Editing a minibinder against a YozE SAM-like protein

The target is the YozE SAM-like domain-containing protein from Bacillota.

Target sequence: MNYLWPPSEPIPWTFKTWIKNFKGVDLPIGDLAEDISKDTFFPDGDDFSDIHAYICERANDPAVIETFVLVWNFYQASK

Starting binder: RKKYAQDTWTIEQVGQILGAQLSPPVGEEVAEELEKEYPDKRVSNKKMIRIFRRVREVVREFEEAGGDDDDVLAEKIVDALKEILQ

Structure prediction before any mutation:
Amino acid sequence: MNYLWPPSEPIPWTFKTWIKNFKGVDLPIGDLAEDISKDTFFPDGDDFSDIHAYICERANDPAVIETFVLVWNFYQASK
Amino acid sequence: RKKYAQDTWTIEQVGQILGAQLSPPVGEEVAEELEKEYPDKRVSNKKMIRIFRRVREVVREFEEAGGDDDDVLAEKIVDALKEILQ
């Protein structure tokens, strides 16, 4: 039985597939999840530097970048 | 959009995060029990990271042992998280 929700995505997990679990959460992590889910060009890999550069290039608000870094640490702890 | 990243987390917010990550029966029970036990607790970002790690460990150990009882898993997660939240 897989208790981590929702595991409908193929294994292995990537940041992009993991973050989708948080869509609808009324917190900055949920806002990030919504933005990433709508972005068809968001990196599919699992490399911090690539994703960080992508977000920095597109985000005007430093809070978005700070949220990403924090959430990345949650992701690393969860995988 | 908020100007700054979140620095501290209420126990209700911890429950929302865990509810998004855990299967609904387990996540709801864990959130409810933590709110009952620690209604005024504030959680740092460092503790949030520890919480994510510890939940992953507990779930993995439970599944490897052949566990399949939602109430038992929720109880094990709550017990483990009390060590972080005390």

All structures and binding effects described here are computed, not measured.

What does p.Gln16Met do to the starting binder, the first parent, whose Gln16 in helix 1 only grazes target Asp26 and Leu27?

Result: Predicted affinity holds steady, and the parent stays. Methionine rests against target Val25, Asp26 and Leu27, but covering this loop seems to add little.

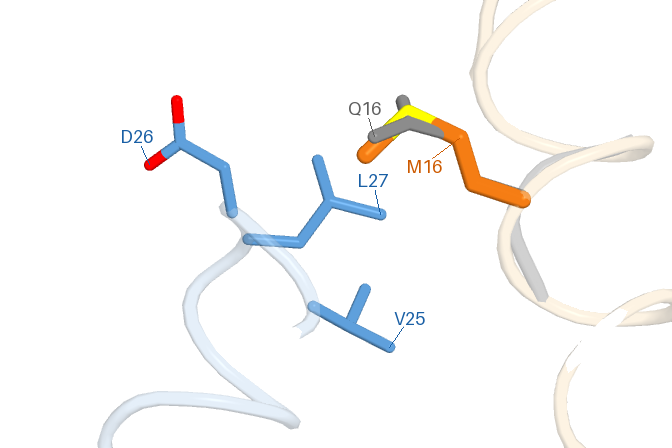
The edit p.Gln16Met, with the old side chain gray, the new one orange, and target Val25, Asp26 and Leu27 blue. The close-ups each come from a single predicted structure, whose polar contacts are dashed; the text counts only contacts that most of the models share.

How does the binder fare with p.Arg56Leu and p.Asp69Lys? Arg56 in helix 3 lies against target Ser78 and hydrogen-bonds to its backbone, while loop residue Asp69 brushes target Tyr3.

Result: Predicted affinity decreases sharply, so neither edit is kept. Leu56 touches target Leu4 and Ser78 but cannot make the side-chain hydrogen bond, which binder Arg60 now supplies. Lys69 still only brushes target Tyr3. Losing Arg56 or reversing the charge at 69 could be responsible.

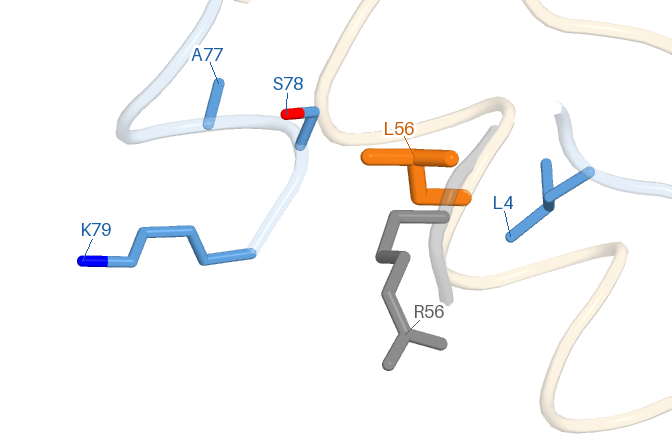
The edit p.Arg56Leu beside target Leu4, Ala77, Ser78 and Lys79.

What follows from p.Ile17Leu and p.Ala20Trp in helix 1? Ile17 sits against target Phe22, Leu27 and Ile29, and Ala20 against Phe22.

Result: The variant scores far below the parent. Leu17 meets target Phe74 instead, Trp20 spreads over target Asn21, Phe22 and Val25, and binder Phe52 loses target Phe22. The bulky tryptophan may displace its neighbors, though the two edits cannot be separated.

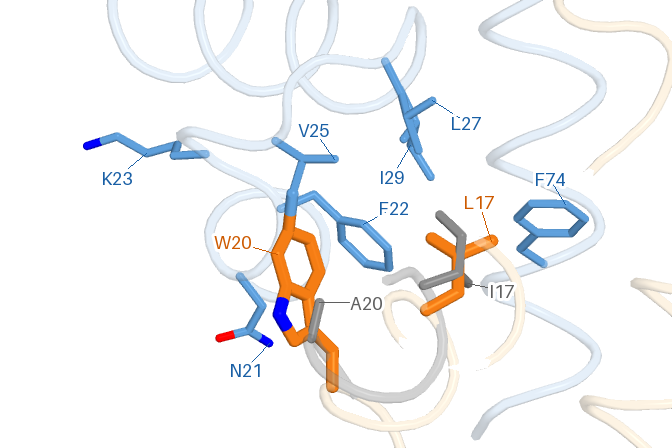
The edits p.Ala20Trp and p.Ile17Leu near target Asn21, Phe22, Val25 and Phe74.

What is the effect of p.Leu22Glu, at a loop residue that lightly touches target Tyr3, Leu4 and Trp5?

Result: Predicted affinity decreases. Glu22 lies against target Trp13 and Asn21, binder Gln21 loses its backbone bond to target Trp5, and binder Val26 and Phe52 lose target Tyr3 and Phe22, respectively. A charge beside this hydrophobic stretch probably shifts the fit.

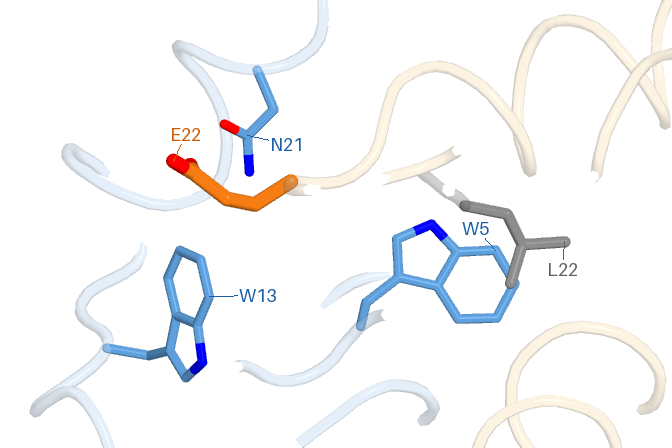
The edit p.Leu22Glu near target Trp5, Trp13 and Asn21, with the old binder laid onto the new pose.

Does p.Asp70Glu matter, given that Asp70 in helix 4 hydrogen-bonds to target Tyr3?

Result: The variant scores level with the parent and is set aside. The longer acid leans on target Tyr3 without the bond, and binder Asp68 loses its own bond to that tyrosine. Neither bond appears essential.

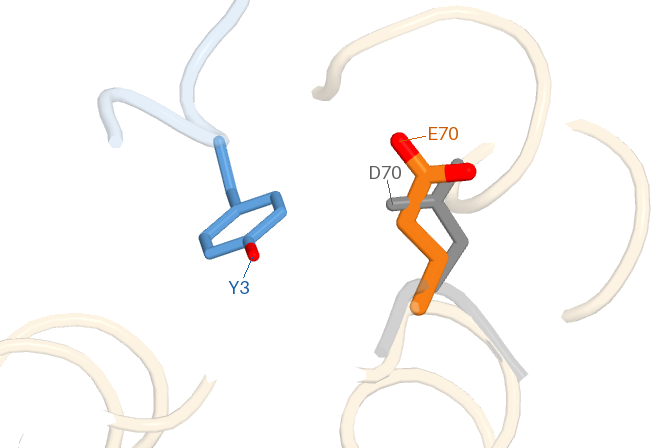
The edit p.Asp70Glu beside target Tyr3.

What happens with p.Asn45Thr and p.Phe52Asp in helix 3? Asn45 contacts target Leu70, and Phe52 rests on target Phe22 and Phe74.

Result: There is a large decrease in predicted affinity. The binder cannot be placed reliably, so its new contacts are unknown. Burying a charge against aromatic rings is a plausible cause, although Thr45 may contribute.

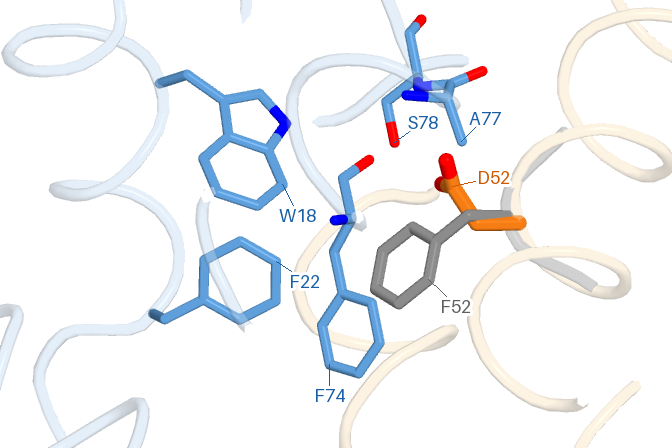
The edit p.Phe52Asp near target Phe22 and Phe74, with the variant laid onto the parent's pose.

How does p.Arg1His compare, where the terminal Arg1 lies against target Asp31 and forms a salt bridge with it?

Result: Predicted affinity is essentially unchanged. His1 makes no lasting target contact, suggesting that the salt bridge is worth little, as is common at a mobile chain end.

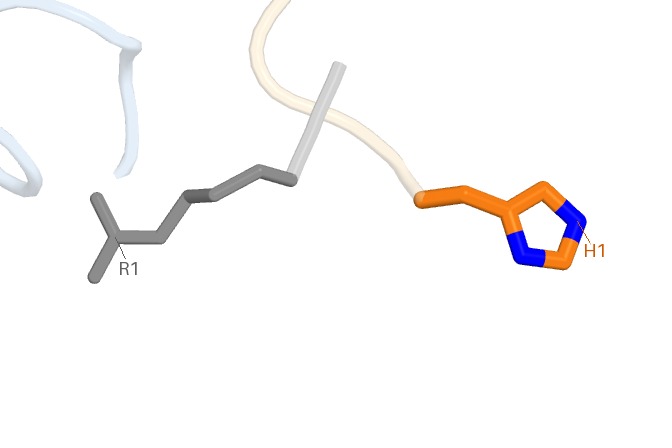
The edit p.Arg1His, with the old binder laid onto the new pose and no target residue near enough to draw.

What comes of p.Gln13Ile and p.Ile17Gly in helix 1? Gln13 touches target Leu27, while Ile17 covers target Phe22, Leu27 and Ile29.

Result: This pair scores far below the parent, and no dependable binding arrangement emerges. Glycine removes a hydrophobic side chain and tends to destabilize helices, which could explain the loss, but Ile13 may share the blame.

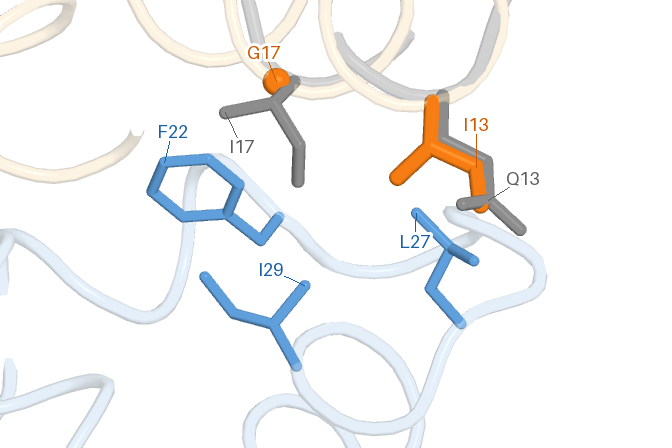
The edits p.Ile17Gly and p.Gln13Ile near target Phe22, Leu27 and Ile29, with the variant laid onto the parent's pose.

What about the loop edits p.Lys2Gln and p.Ser23Thr? Lys2 has no stable target contact, and Ser23 lies against target Tyr3, bonded backbone to backbone.

Result: Predicted affinity stays about the same, and the parent remains. Gln2 is also free of the target. Thr23 keeps the backbone pairing, adds a hydrogen bond to the backbone of target Tyr3 and touches target Trp5, with no evident benefit.

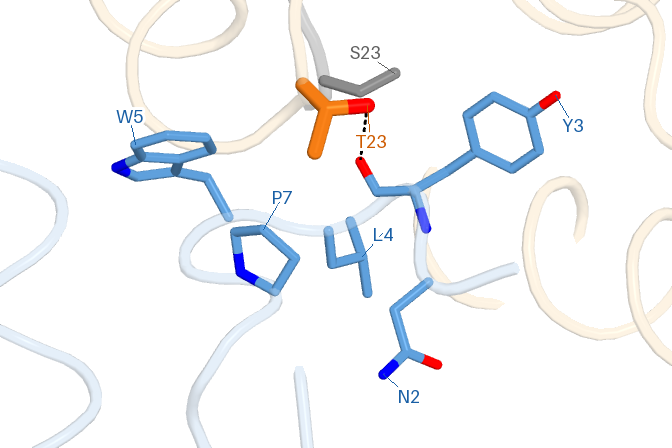
The edit p.Ser23Thr beside target Asn2, Tyr3, Leu4 and Trp5.

Where do p.Arg1Pro and p.Ile49Val leave the binder? Arg1 pairs with target Asp31, and Ile49 in helix 3 contacts target Asn73 and Phe74.

Result: They score alongside the parent and are not adopted. Pro1 lets go of the target, while the shorter Val49 keeps only target Phe74. That hydrophobic contact may be all that position 49 needs.

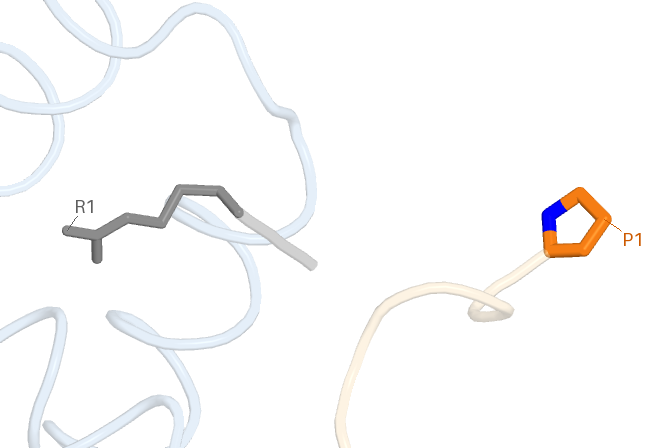
The edit p.Arg1Pro, with the old binder laid onto the new pose and no target residue within drawing range.

What does p.Arg1Lys do, putting another positive residue in place of the arginine paired with target Asp31?

Result: Again, predicted affinity is unmoved. Lys1 only skims target Asp31. Histidine, proline and lysine have all been tolerated here, so the salt bridge looks dispensable.

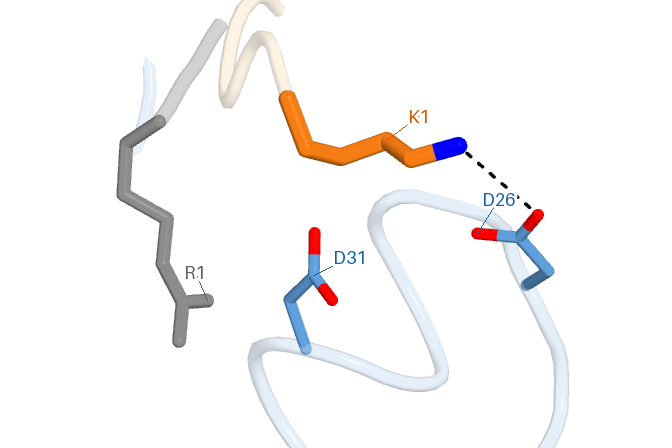
The edit p.Arg1Lys near target Asp26 and Asp31, with the old binder laid onto the new pose.

How do p.Ile49Leu and p.Phe52Met play out? In helix 3, Ile49 meets target Asn73 and Phe74, and Phe52 spans target Phe22 and Phe74.

Result: The variant scores below the parent. Leu49 retains both partners, but Met52 reaches only target Phe74. Flexible methionine may fill this aromatic site less well than a flat ring, though an effect of Leu49 cannot be excluded.

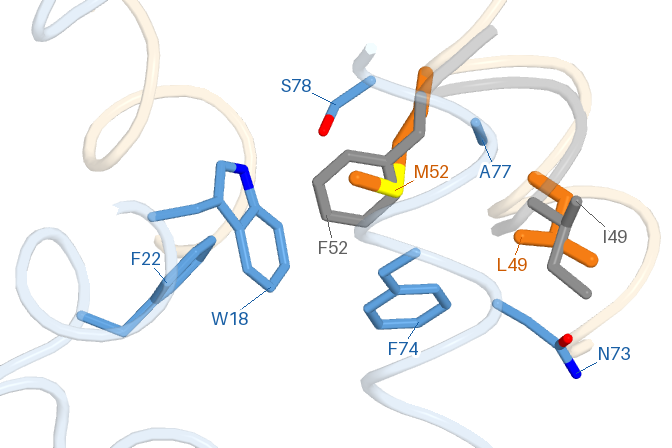
The edits p.Phe52Met and p.Ile49Leu beside target Phe22, Asn73 and Phe74.

What is the outcome of p.Asp69Glu and p.Leu73Val? Loop residue Asp69 hardly reaches target Tyr3, while Leu73 in helix 4 rests on it.

Result: No clear change in predicted affinity follows, so the parent stands. The backbone of Glu69 hydrogen-bonds to target Tyr3, Val73 still touches it, and binder Val59 joins in. The tyrosine's surroundings seem to accommodate conservative swaps.

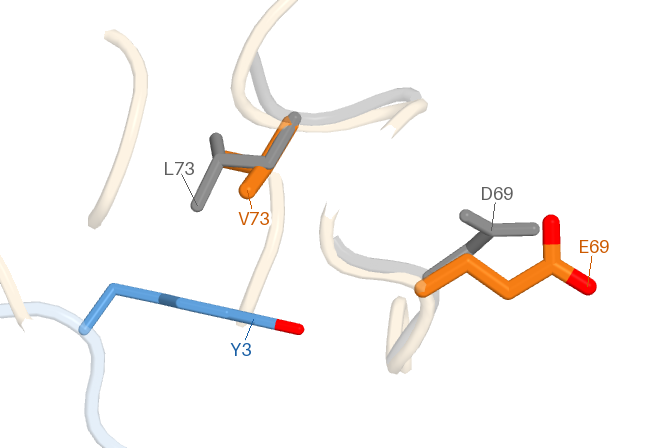
The edits p.Leu73Val and p.Asp69Glu around target Tyr3.

What happens with p.Lys3Tyr, in the binder's opening loop, where Lys3 makes only glancing contact with target Asp61 and Ala63?

Result: Predicted affinity increases, and this variant becomes the parent. Binder Tyr3 settles against target Asp31, Leu32, Asp35, Ala63, Val64 and Thr67, hydrogen-bonding to Asp35 and to the backbone of Asp31 and Leu32. Binder Tyr4 also gains target Pro28. Tyrosine probably suits this mixed site between helices because its ring covers nonpolar surface while its hydroxyl satisfies polar groups.

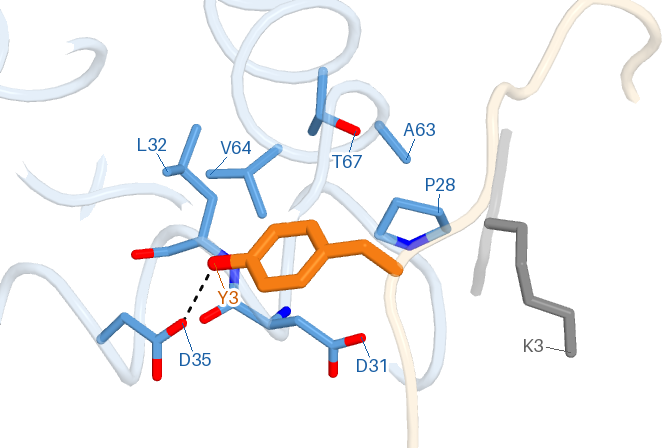
The edit p.Lys3Tyr among target Asp31, Leu32, Asp35, Val64 and Thr67, with the old binder laid onto the new pose.

On this parent, what does p.Ile49Val do alone, shortening the residue that touches target Asn73 and Phe74?

Result: It scores on a par with the parent and is not retained. Val49 again holds only target Phe74, supporting the idea that the Asn73 contact matters little.

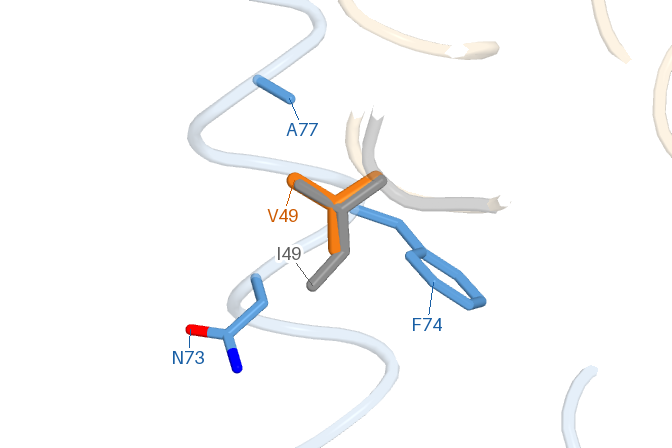
The edit p.Ile49Val beside target Asn73, Phe74 and Ala77.

How do p.Ser23Pro and p.Val59Thr fare? Ser23 now hydrogen-bonds to the backbone of target Asn2 and Tyr3 and touches target Tyr3 and Trp5. Val59 in helix 3 contacts target Tyr3 and Leu4.

Result: Predicted affinity barely moves, leaving the parent in place. Pro23 lies on target Met1 and Tyr3 without those bonds, and Thr59 keeps only target Tyr3. Binder Gln21 loses its backbone bond to target Trp5, and binder Glu63 releases target Tyr3. The contacts do not explain why so much loss is tolerated.

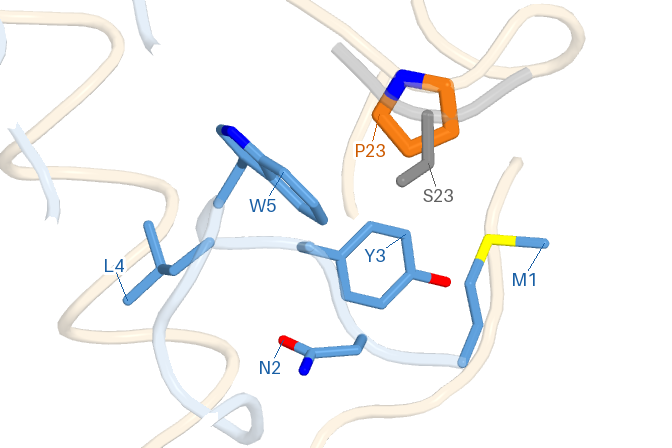
The edit p.Ser23Pro along target Met1 through Trp5.

What results from p.Phe52Trp and p.Val59Ile in helix 3? Phe52 sits on target Phe22 and Phe74, and Val59 on target Tyr3 and Leu4.

Result: Predicted affinity decreases steeply. Ile59 keeps the same partners, while Trp52 adds target Trp18, Ala77 and Ser78 and a hydrogen bond to the backbone of target Phe74. Binder Arg56 loses its hold on target Lys79. The larger ring may crowd the site despite its extra contacts, but both edits add bulk.

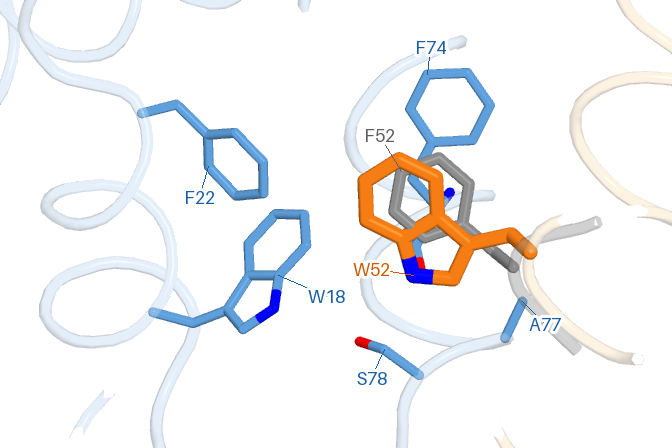
The edit p.Phe52Trp among target Trp18, Phe22, Phe74, Ala77 and Ser78.

What does p.Ser23Pro do by itself, replacing the serine that bonds to target Asn2 and Tyr3 and touches Trp5?

Result: The variant scores even with the parent, which stays. Proline has neither a hydroxyl nor a backbone NH to donate, and it simply rests on target Tyr3. The serine's hydrogen bonds appear optional.

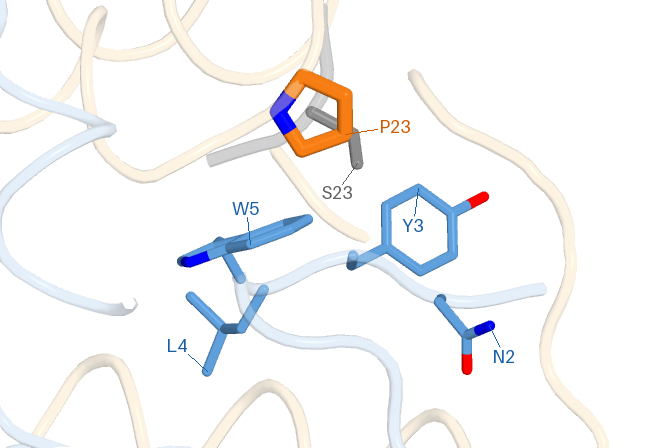
The edit p.Ser23Pro next to target Asn2, Tyr3, Leu4 and Trp5.

What do p.Trp9Phe and p.Ile17Val bring? In this parent, Trp9 on the binder's strand contacts target Leu27 and Phe74, and Ile17 in helix 1 contacts target Phe22 and Ile29.

Result: The pair scores above the parent and is carried forward. Phe9 keeps both partners and adds target Leu70, while Val17 lightly touches target Phe22, Leu27 and Ile29. Binder Gln21 gains a hydrogen bond to target Trp18, as does the backbone of binder Tyr3 to target Asp31. Slightly smaller hydrophobic residues may let the surfaces seat better, though neither edit can be credited alone.

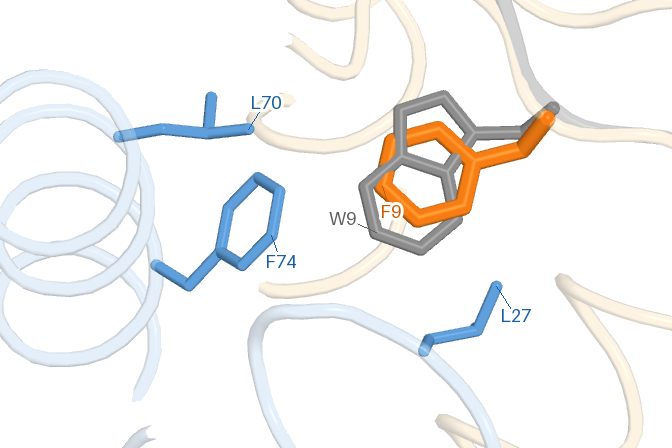
The edit p.Trp9Phe against target Leu27, Leu70 and Phe74.

The best design carries p.Lys3Tyr, p.Trp9Phe and p.Ile17Val. It scores far above the starting binder, and its interface is predicted with confidence.

Final binder: RKYYAQDTFTIEQVGQVLGAQLSPPVGEEVAEELEKEYPDKRVSNKKMIRIFRRVREVVREFEEAGGDDDDVLAEKIVDALKEILQ

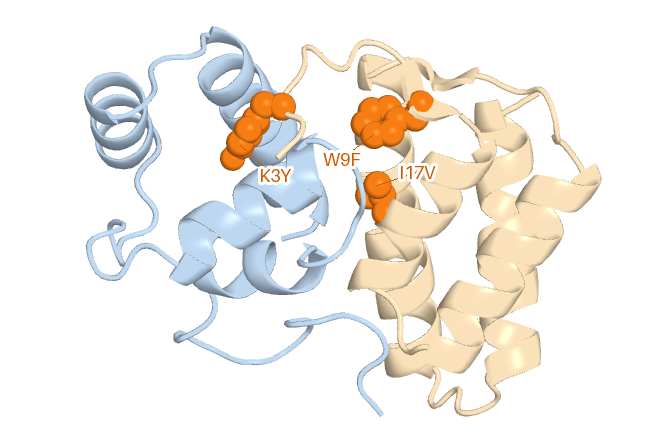
The final complex, with the target pale blue, the binder pale orange, and side chains that differ from the start as orange spheres.

What does this target want from a binder? The predictions favor tyrosine at binder position 3, by target Asp31, Leu32 and Asp35, and moderately sized hydrophobic residues over target Phe22, Leu27, Leu70 and Phe74: binder Phe9, Val17, Phe52, and isoleucine or valine at 49. They support keeping binder Ala20 small, Leu22 nonpolar and Arg56 by target Ser78. Binder Phe62, Glu63, Asp70 and Leu73 help enclose target Tyr3, with conservative swaps tolerated at 70 and 73, while positions 1 and 23 are permissive.

The predictions disfavor glutamate at binder position 22. On evidence from paired edits only, they also warn against glycine or leucine at 17, tryptophan at 20, and aspartate, methionine or tryptophan at 52. A close fit seems to count for more than additional contacts.